The target was a DUF4258 domain-containing protein from Cyanophyceae.

Target sequence: MPIDFPYILTNHARKRIMQRGISLDWIVRVLENPDHEEADAEDPELFKAWGYIPESGDRVVCVVYNETTDPWRIVTAYFDRAPWDR

Starting nanobody, numbered sequentially along the chain: QVQLVESGGGLVQAGGSLRLSCAASRRIFRTRPLAWFRQAPGKEREFVAKIGRILGTATYGDSVKGRFTISRDNAEYLVYLQMDSLKPEDTAVYYCAALKRGSKGEYPEDADYWGQGTQVTVSS

Here is the predicted structure of the unmutated complex.
């Protein structure tokens, strides 16, 4: 992986994401080619990207990020229901 | 403001090669998957290739797979389409596009921004 990967992740956010069993590699994968993405309804600076993670039993991960900063800031990530099944 | 600009089109003999370039604004390049589409006379725009915004993962249309290569230059905000083993059937206007977030990205309606296009003509 290139060392100039374009996001910021605070130690606090990293710890919580890892405690949920979500690897940082999965976050990169979801952001690269999300199955669905939309702007956050509450905060116009945020976007939500969803993707299947096959090695997690095909669960869906949602990544919340801010693209207005350089580099991007990863706010959080969690397992979620697929929005295309709603 | 101009978001995407294609260049590098021209006339080439069958079996030849050509490289197209797409210059993107920094914001578009950083935040959107980028793609090439083409349109032959009397036909709808056809997906050619797309490249991911972070890792540069490439996806190709079946008709160009193995002959065309999409790549990106992150320092210069450029996307390339290297076209090898060109056929007369590849004759078209080639468009650079910035795709909607989270779409499959293989249909014209998946694009939010389009360049003006560059003509590629492959003679037999």
């Amino acid at each position: 992986m290139p060392i100039d990967f374009p996001y910021i992740l605070t130690n606090h956010a990293r710890k919580r994401i890892m405690q949920r069993g979500i690897s940082l590699d999965w976050i990169v994968r979801v952001l690269e080619n999300p199955d669905h993405e939309e702007a956050d309804a509450e905060d116009p600076e945020l976007f939500k990207a969803w993707g299947y993670i096959p090695e997690s039993g095909d669960r869906v991960v949602c990544v919340v990020y801010n693209e207005t900063t350089d580099p991007w800031r990863i706010v959080t990530a969690y397992f979620d229901r697929a929005p295309w099944d709603r | 403001q101009v978001q995407l600009v294609e260049s590098g089109g021209g006339l080439v003999q069958a079996g030849g090669s050509l490289r197209l370039s797409c210059a993107a604004s920094r914001r578009i390049f950083r935040t959107r998957p980028l793609a090439w589409f083409r349109q032959a006379p009397g036909k709808e725009r056809e997906f050619v290739a797309k490249i991911g915004r972070i890792l540069g993962t490439a996806t190709y249309g079946d008709s160009v797979k193995g002959r065309f290569t999409i790549s990106r230059d992150n320092a210069e905000y450029l996307v390339y389409l290297q076209m090898d083993s060109l056929k007369p059937e590849d004759t078209a206007v080639y468009y650079c596009a910035a795709l909607k977030r989270g779409s499959k990205g293989e249909y014209p309606e998946d694009a939010d921004y389009w360049g003006q296009g560059t003509q590629v003509t492959v003679s037999s």

All structures and changes in binding described here were predicted by a computational model, and none was measured.

## Variant 1: R53K

The R53K variant was predicted to bind less strongly than the parent, here the starting design. In CDR2, R53 had formed a salt bridge with target E37, hydrogen-bonded to Y65 and the L31 backbone, and rested against W72. Lysine retained only the backbone hydrogen bond to target E32 and paired with E67 instead. Positive charge alone apparently could not replace arginine's broad, flat guanidinium group, and the mutation was discarded.

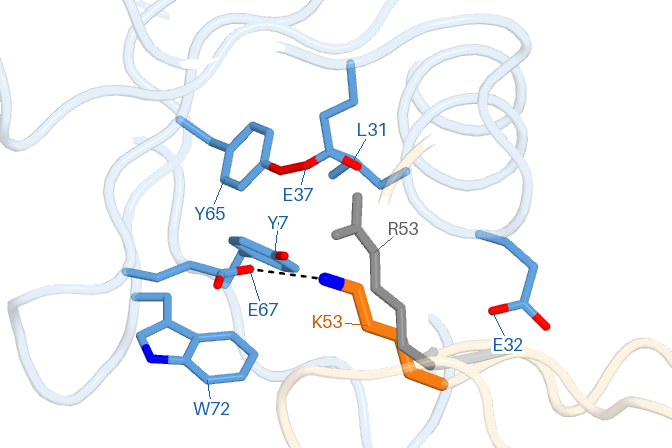
R53K near target L31, E32, E37, Y65, E67 and W72, with the old side chain gray, the new one orange and target residues blue. Throughout, dashed lines are the polar contacts of just the one model drawn; only those that persist from model to model count as bonds in the text.

## Variant 2: P33N and L55I

The joint effect of P33N and L55I on predicted binding was favorable. In CDR1, P33 had made no steady contact, whereas asparagine hydrogen-bonded to the backbone of target E32. In CDR2, I55 kept leucine's packing and backbone bond with E32 but lost touch with target V28. The added hydrogen bond was a plausible explanation, although neither mutation was tested alone. This variant became the parent.

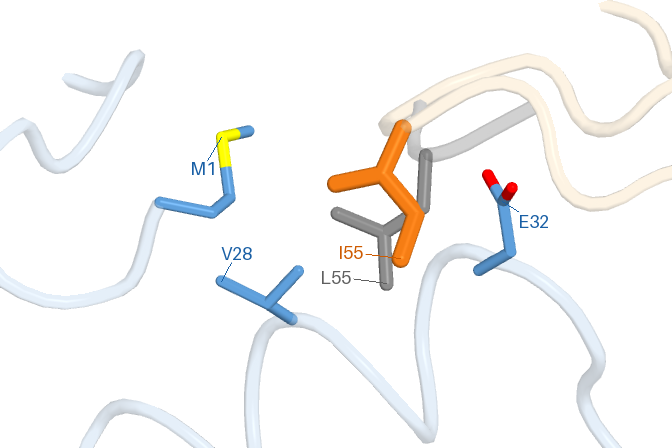
L55I with target M1, V28 and E32.

## Variant 3: R101Y

With R101Y in place, the binder was predicted to fall far short of the parent. R101, in CDR3, had lain against target E37 and F47 and formed salt bridges with E37 and E67. Tyrosine packed against target P34 and E37 and hydrogen-bonded to the latter, but offered no complementary charge. Binder R26 and R30 also lost their salt bridges to target D70, suggesting a wider rearrangement. The parent was retained.

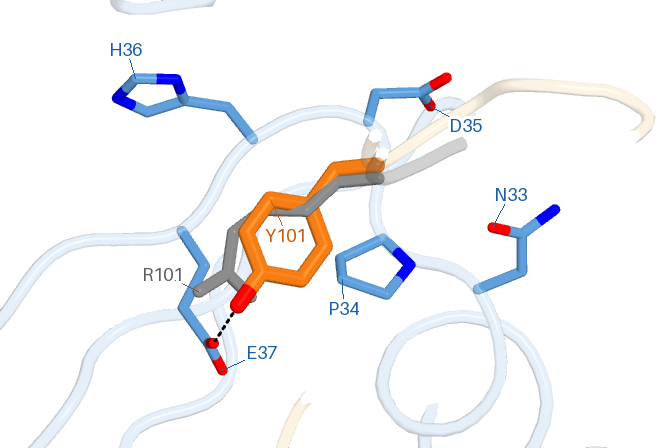
R101Y near target P34, D35, H36 and E37, with the old binder superimposed on the new pose.

## Variant 4: R30Y

In the model, the R30Y variant bound less strongly than the parent. R30, in CDR1, had formed a salt bridge with target D70 and a hydrogen bond to the T69 backbone. Tyrosine lay against target P6 and W72 instead, while binder R53 and I54 lost contact with W72. Aromatic packing seemed a poor exchange for the polar attachment to this acidic loop, so R30 was kept.

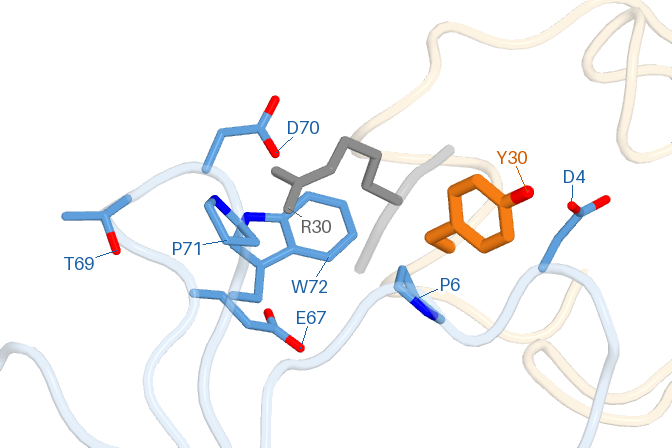
R30Y with target P6, T69, D70 and W72.

## Variant 5: R53E and G102Y

The computed effect of R53E and G102Y together was strongly detrimental. The model could not place this variant on the target with confidence, leaving no new contacts to interpret. Glutamate at binder position 53 would probably be repelled by target E37, arginine's former partner. Tyrosine also added bulk in CDR3, where G102 had only grazed target P34 to E37. Their contributions could not be separated, and neither was kept.

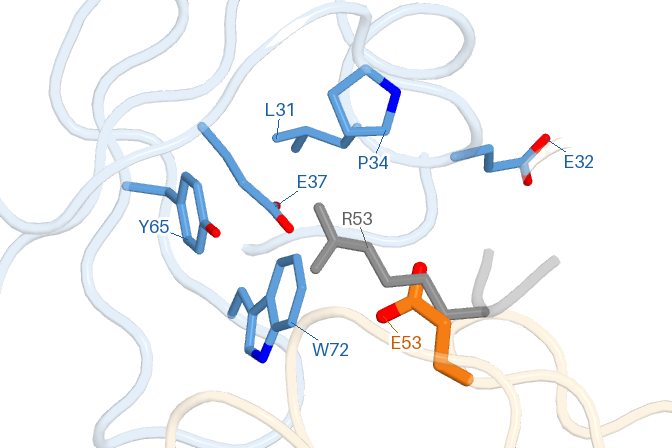
R53E with target L31, E32, E37, Y65 and W72.

## Variant 6: R101Q

Carrying R101Q, the binder was expected to underperform the parent by a wide margin. No reliable bound arrangement emerged. Glutamine is polar but shorter than arginine and uncharged, so losing the salt bridges to target E37 and E67 was a likely cause. The mutation was rejected.

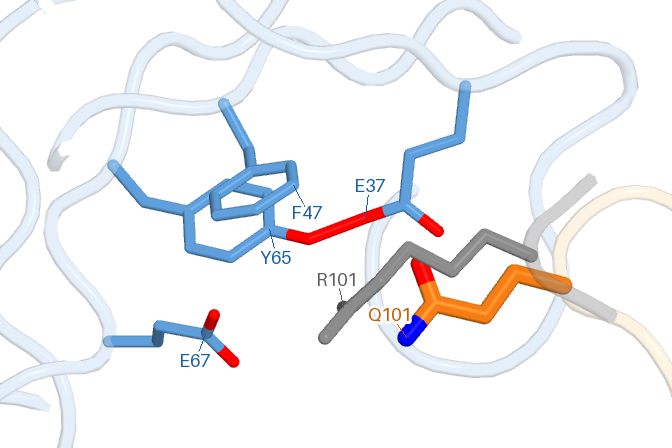
R101Q with target E37, F47, Y65 and E67.

## Variant 7: I55L and G102L

The variant combining I55L and G102L was modelled as binding less strongly than the parent. Restoring L55 recovered contact with target V28, and L102 packed against target P34, H36 and E37, which glycine had scarcely reached. However, binder R30 lost its packing on target D70 and its hydrogen bond to T69. Those distant losses may have outweighed the new packing, but could not be assigned to either mutation. Both were dropped.

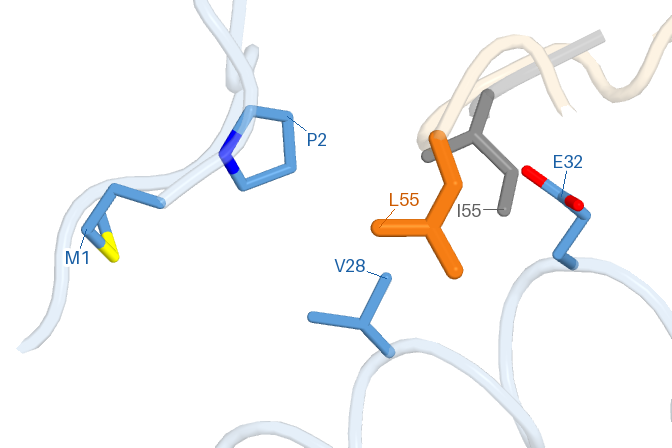
I55L with target M1, P2, V28 and E32.

## Variant 8: G102S

The effect of G102S on predicted binding was roughly neutral. Serine settled against target P34 and H36, improving on glycine's glancing contact. Elsewhere, small changes ran both ways: binder I55 reached target V28, for example, but both I55 and T57 stopped packing against target E32. A small side chain thus seemed tolerated without clear benefit, and the parent stood.

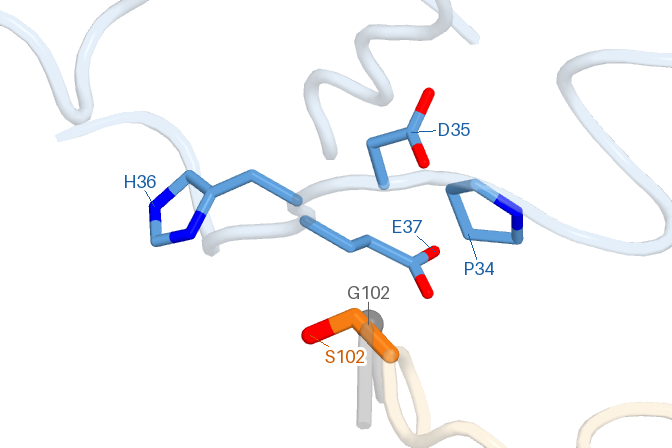
G102S with target P34, D35, H36 and E37.

## Variant 9: R53K

With R53K introduced into the current parent, the binder again underperformed in the prediction. Lysine merely brushed target L31, E32 and Y65, giving up arginine's salt bridge to E37, its hydrogen bonds and its packing on W72. Binder I54 also lost W72. This supported the inference that the site depended on arginine's reach and shape, and R53 stayed.

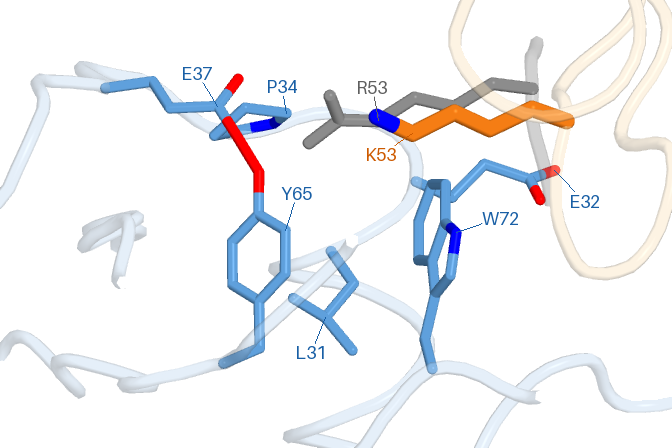
R53K with target L31, E32, P34, E37, Y65 and W72.

## Variant 10: G52K and R53Y

The G52K and R53Y variant was predicted to bind far less strongly than the parent. Its position on the target was too uncertain for contacts to be assigned. G52 had sat just within reach of target E32, where lysine might have crowded CDR2 despite its complementary charge. Tyrosine, meanwhile, could not reproduce the salt bridge from R53 to target E37. Either change could have been responsible, and both were discarded.

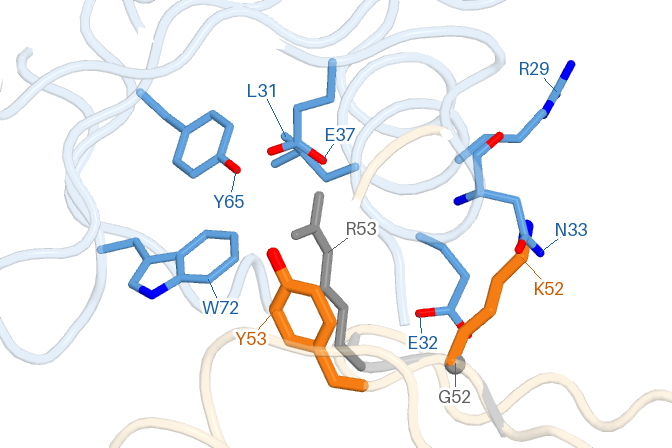
G52K and R53Y near target L31, E32, E37 and W72, with the variant superimposed on the earlier design's pose.

## Variant 11: R101S

The modelled effect of R101S on binding was detrimental. Serine hydrogen-bonded to target E37, but lost arginine's salt bridges to E37 and E67 and its packing against F47. As with tyrosine, a neutral hydroxyl appeared inadequate between these carboxylates, although the contacts did not explain why serine cost less than tyrosine or glutamine. R101 was retained.

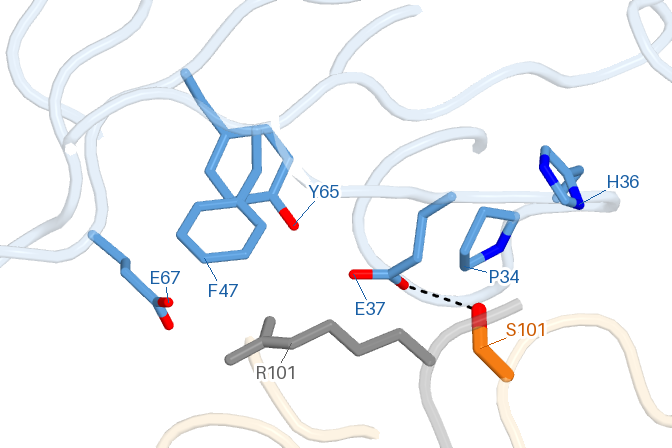
R101S with target E37, F47, Y65 and E67.

## Variant 12: I54L

With I54L in place, the binder was predicted to outbind the parent. This CDR2 residue kept its backbone hydrogen bond to target E32 and its packing on L31 and W72, while trading packing against E32 for P6. Leucine branches farther from the backbone than isoleucine, which may have suited this hydrophobic patch. Binder I55 also reached target V28, and binder R30 and N33 gained hydrogen bonds to the target's E67 backbone and N33, respectively. The variant became the parent.

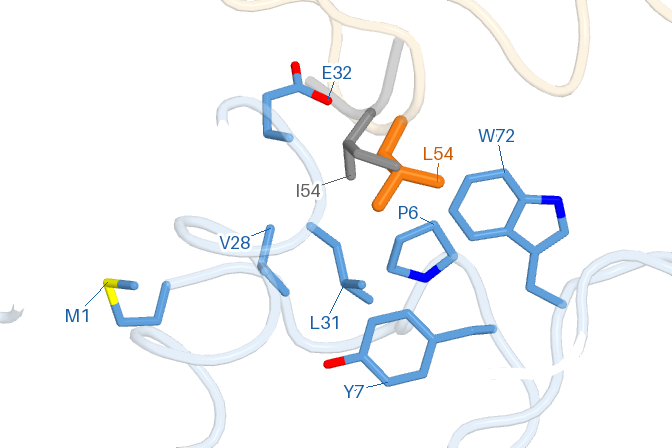
I54L with target P6, V28, L31, E32 and W72.

## Variant 13: T57N and R101F

According to the model, the T57N and R101F variant bound much less strongly than the parent. In CDR2, T57 had packed against and hydrogen-bonded to target E32, which asparagine hardly reached. F101 lay against target P34 and E37 without arginine's salt bridges, and binder R26 and R30 switched from target D70 to E67. The resemblance to R101Y implicated position 101, though T57N may also have contributed. Neither was kept.

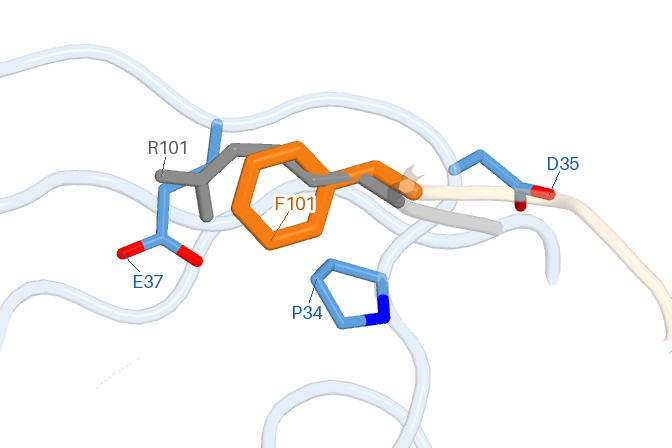
R101F near target P34, D35 and E37, with the old binder superimposed on the new pose.

## Variant 14: S103G

The effect of S103G on computed binding was favorable. S103, in CDR3, had made no lasting contact, whereas glycine formed backbone-to-backbone hydrogen bonds with target P34 and D35. Removing the side chain probably let the loop approach more closely, or adopt a conformation unfavorable for serine, beside the start of this target strand. The mutation was carried into the new parent.

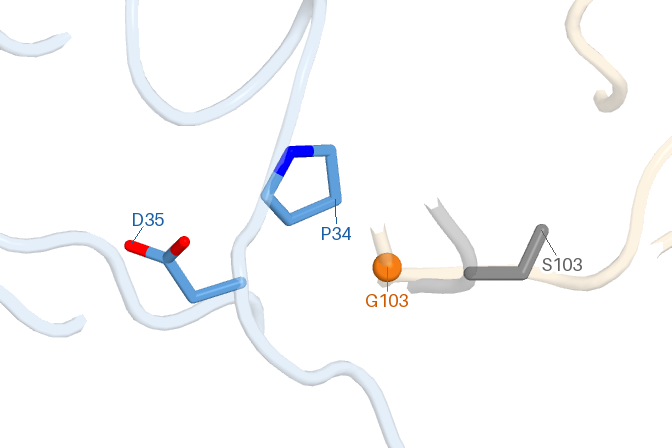
S103G with target P34 and D35.

## Variant 15: L54F and G56T

With L54F and G56T in place, the binder was expected to perform far worse than the parent. L54 had nestled among target P6, V28, L31 and W72; phenylalanine kept only W72 of these and lay against Y7 and E32. T56 lost glycine's backbone hydrogen bond to target E32, and binder G103 lost its bond to target D35. Added bulk at either position may have distorted CDR2. Both mutations were rejected.

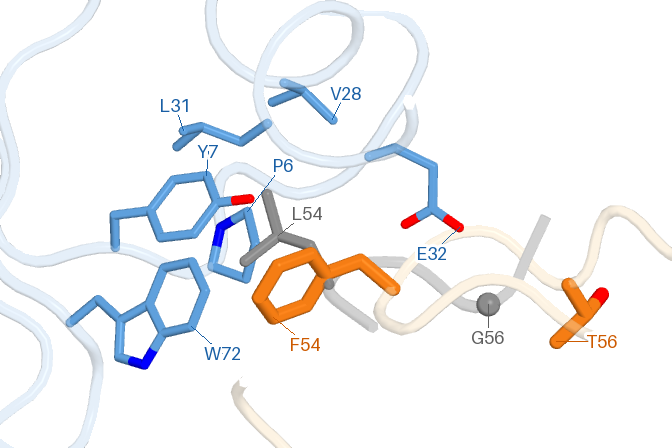
L54F and G56T with target P6, Y7, V28, L31, E32 and W72.

## Variant 16: R101Q

Tested in the newer parent, the R101Q variant was again predicted to bind less strongly, though the loss was milder than before. Glutamine still packed against target E37, but lacked arginine's salt bridges, hydrogen bond to Y65 and contact with F47. Binder G103 also lost its backbone bonds to target P34 and D35, suggesting that R101 helped hold CDR3 in place. The parent was unchanged.

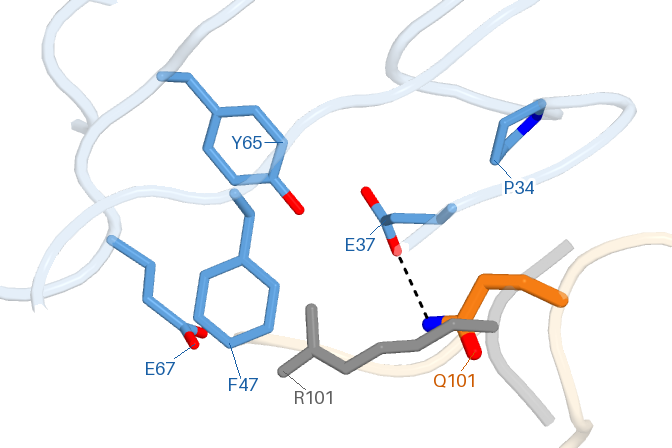
R101Q with target P34, E37, F47, Y65 and E67.

## Variant 17: R30S and L54I

The combined effect of R30S and L54I on predicted binding was severely detrimental. Serine only skimmed target W72, forfeiting arginine's salt bridge to D70 and hydrogen bonds to the E67 and T69 backbone. Isoleucine lost target V28 and L31 while gaining Y7 and E32. Earlier single mutations had favored both R30 and L54, so each change probably contributed. Neither was carried forward.

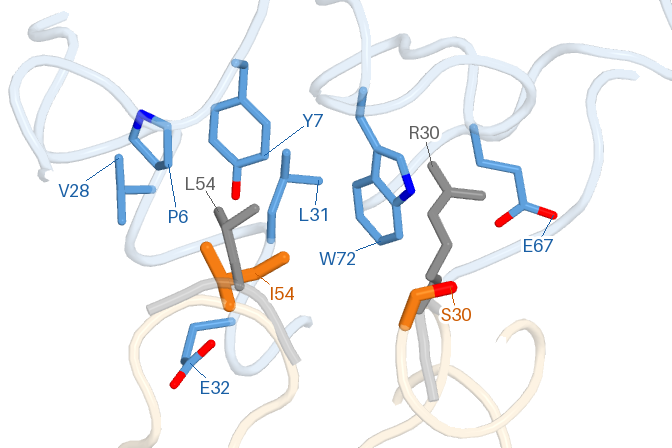
R30S and L54I with target P6, Y7, V28, L31, E32, E67 and W72.

## Variant 18: N33F

With N33F in place, the binder's predicted affinity fell far below the parent's. Binder N33 had hydrogen-bonded to the target's E32 backbone and N33. Phenylalanine could only pack against target E32 and P34, and binder L54 lost contact with target V28, L31 and W72. The ring probably both removed polar interactions and displaced CDR2, and asparagine was retained.

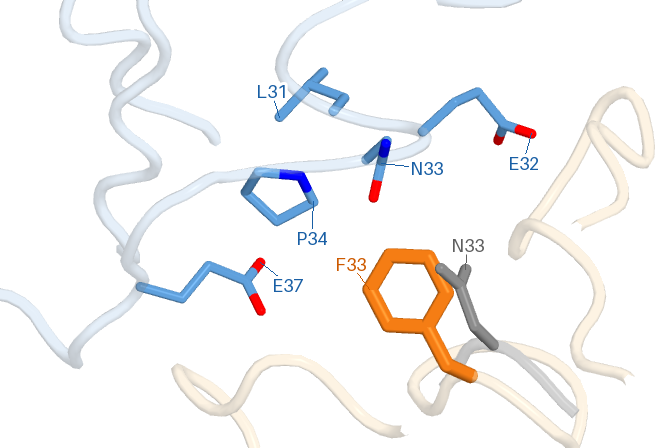
N33F with target L31, E32, N33, P34 and E37.

## The final design and the target's preferences

The best design was variant 14, carrying P33N, I54L, L55I and S103G. Its interface was modelled with confidence, and it was predicted to bind far more strongly than the starting nanobody.

Final sequence: QVQLVESGGGLVQAGGSLRLSCAASRRIFRTRNLAWFRQAPGKEREFVAKIGRLIGTATYGDSVKGRFTISRDNAEYLVYLQMDSLKPEDTAVYYCAALKRGGKGEYPEDADYWGQGTQVTVSS

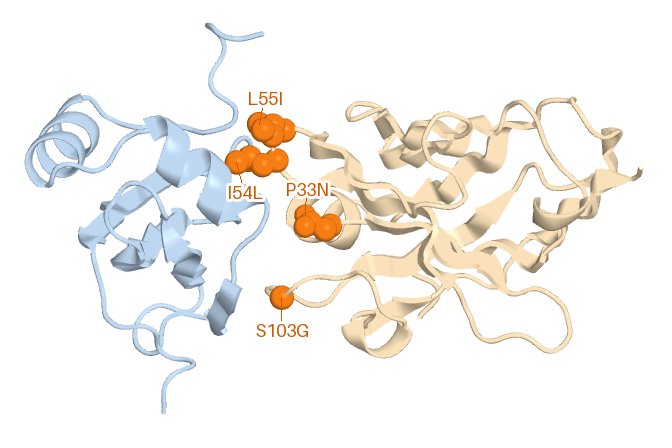
The final complex, with the target pale blue, the binder pale orange and side chains that differ from the start as orange spheres.

The predictions favored arginines facing the target's acidic residues: binder R30 at D70, R53 at E37, and R101 between E37 and E67. Every variant replacing one of them fared worse, even with lysine at 53. Binder R26 also paired with target D70 but was never varied.

Target E32 anchored the CDR2 backbone from positions 53 to 57. Beside it, the model preferred leucine at binder position 54 for the hydrophobic patch of target P6, V28, L31 and W72. Glycine at 103 was favored for backbone pairing with target P34 and D35, and asparagine at 33 supplied hydrogen bonds that phenylalanine could not. Support for I55, G52, G56 and T57 was weaker, since they were changed only alongside other positions.

The predictions argued against removing the arginines, placing aromatic rings at the polar sites, or enlarging residues merely to add contact: at binder position 102, serine brought no clear gain, and bulkier side chains appeared only in variants with weaker predicted binding.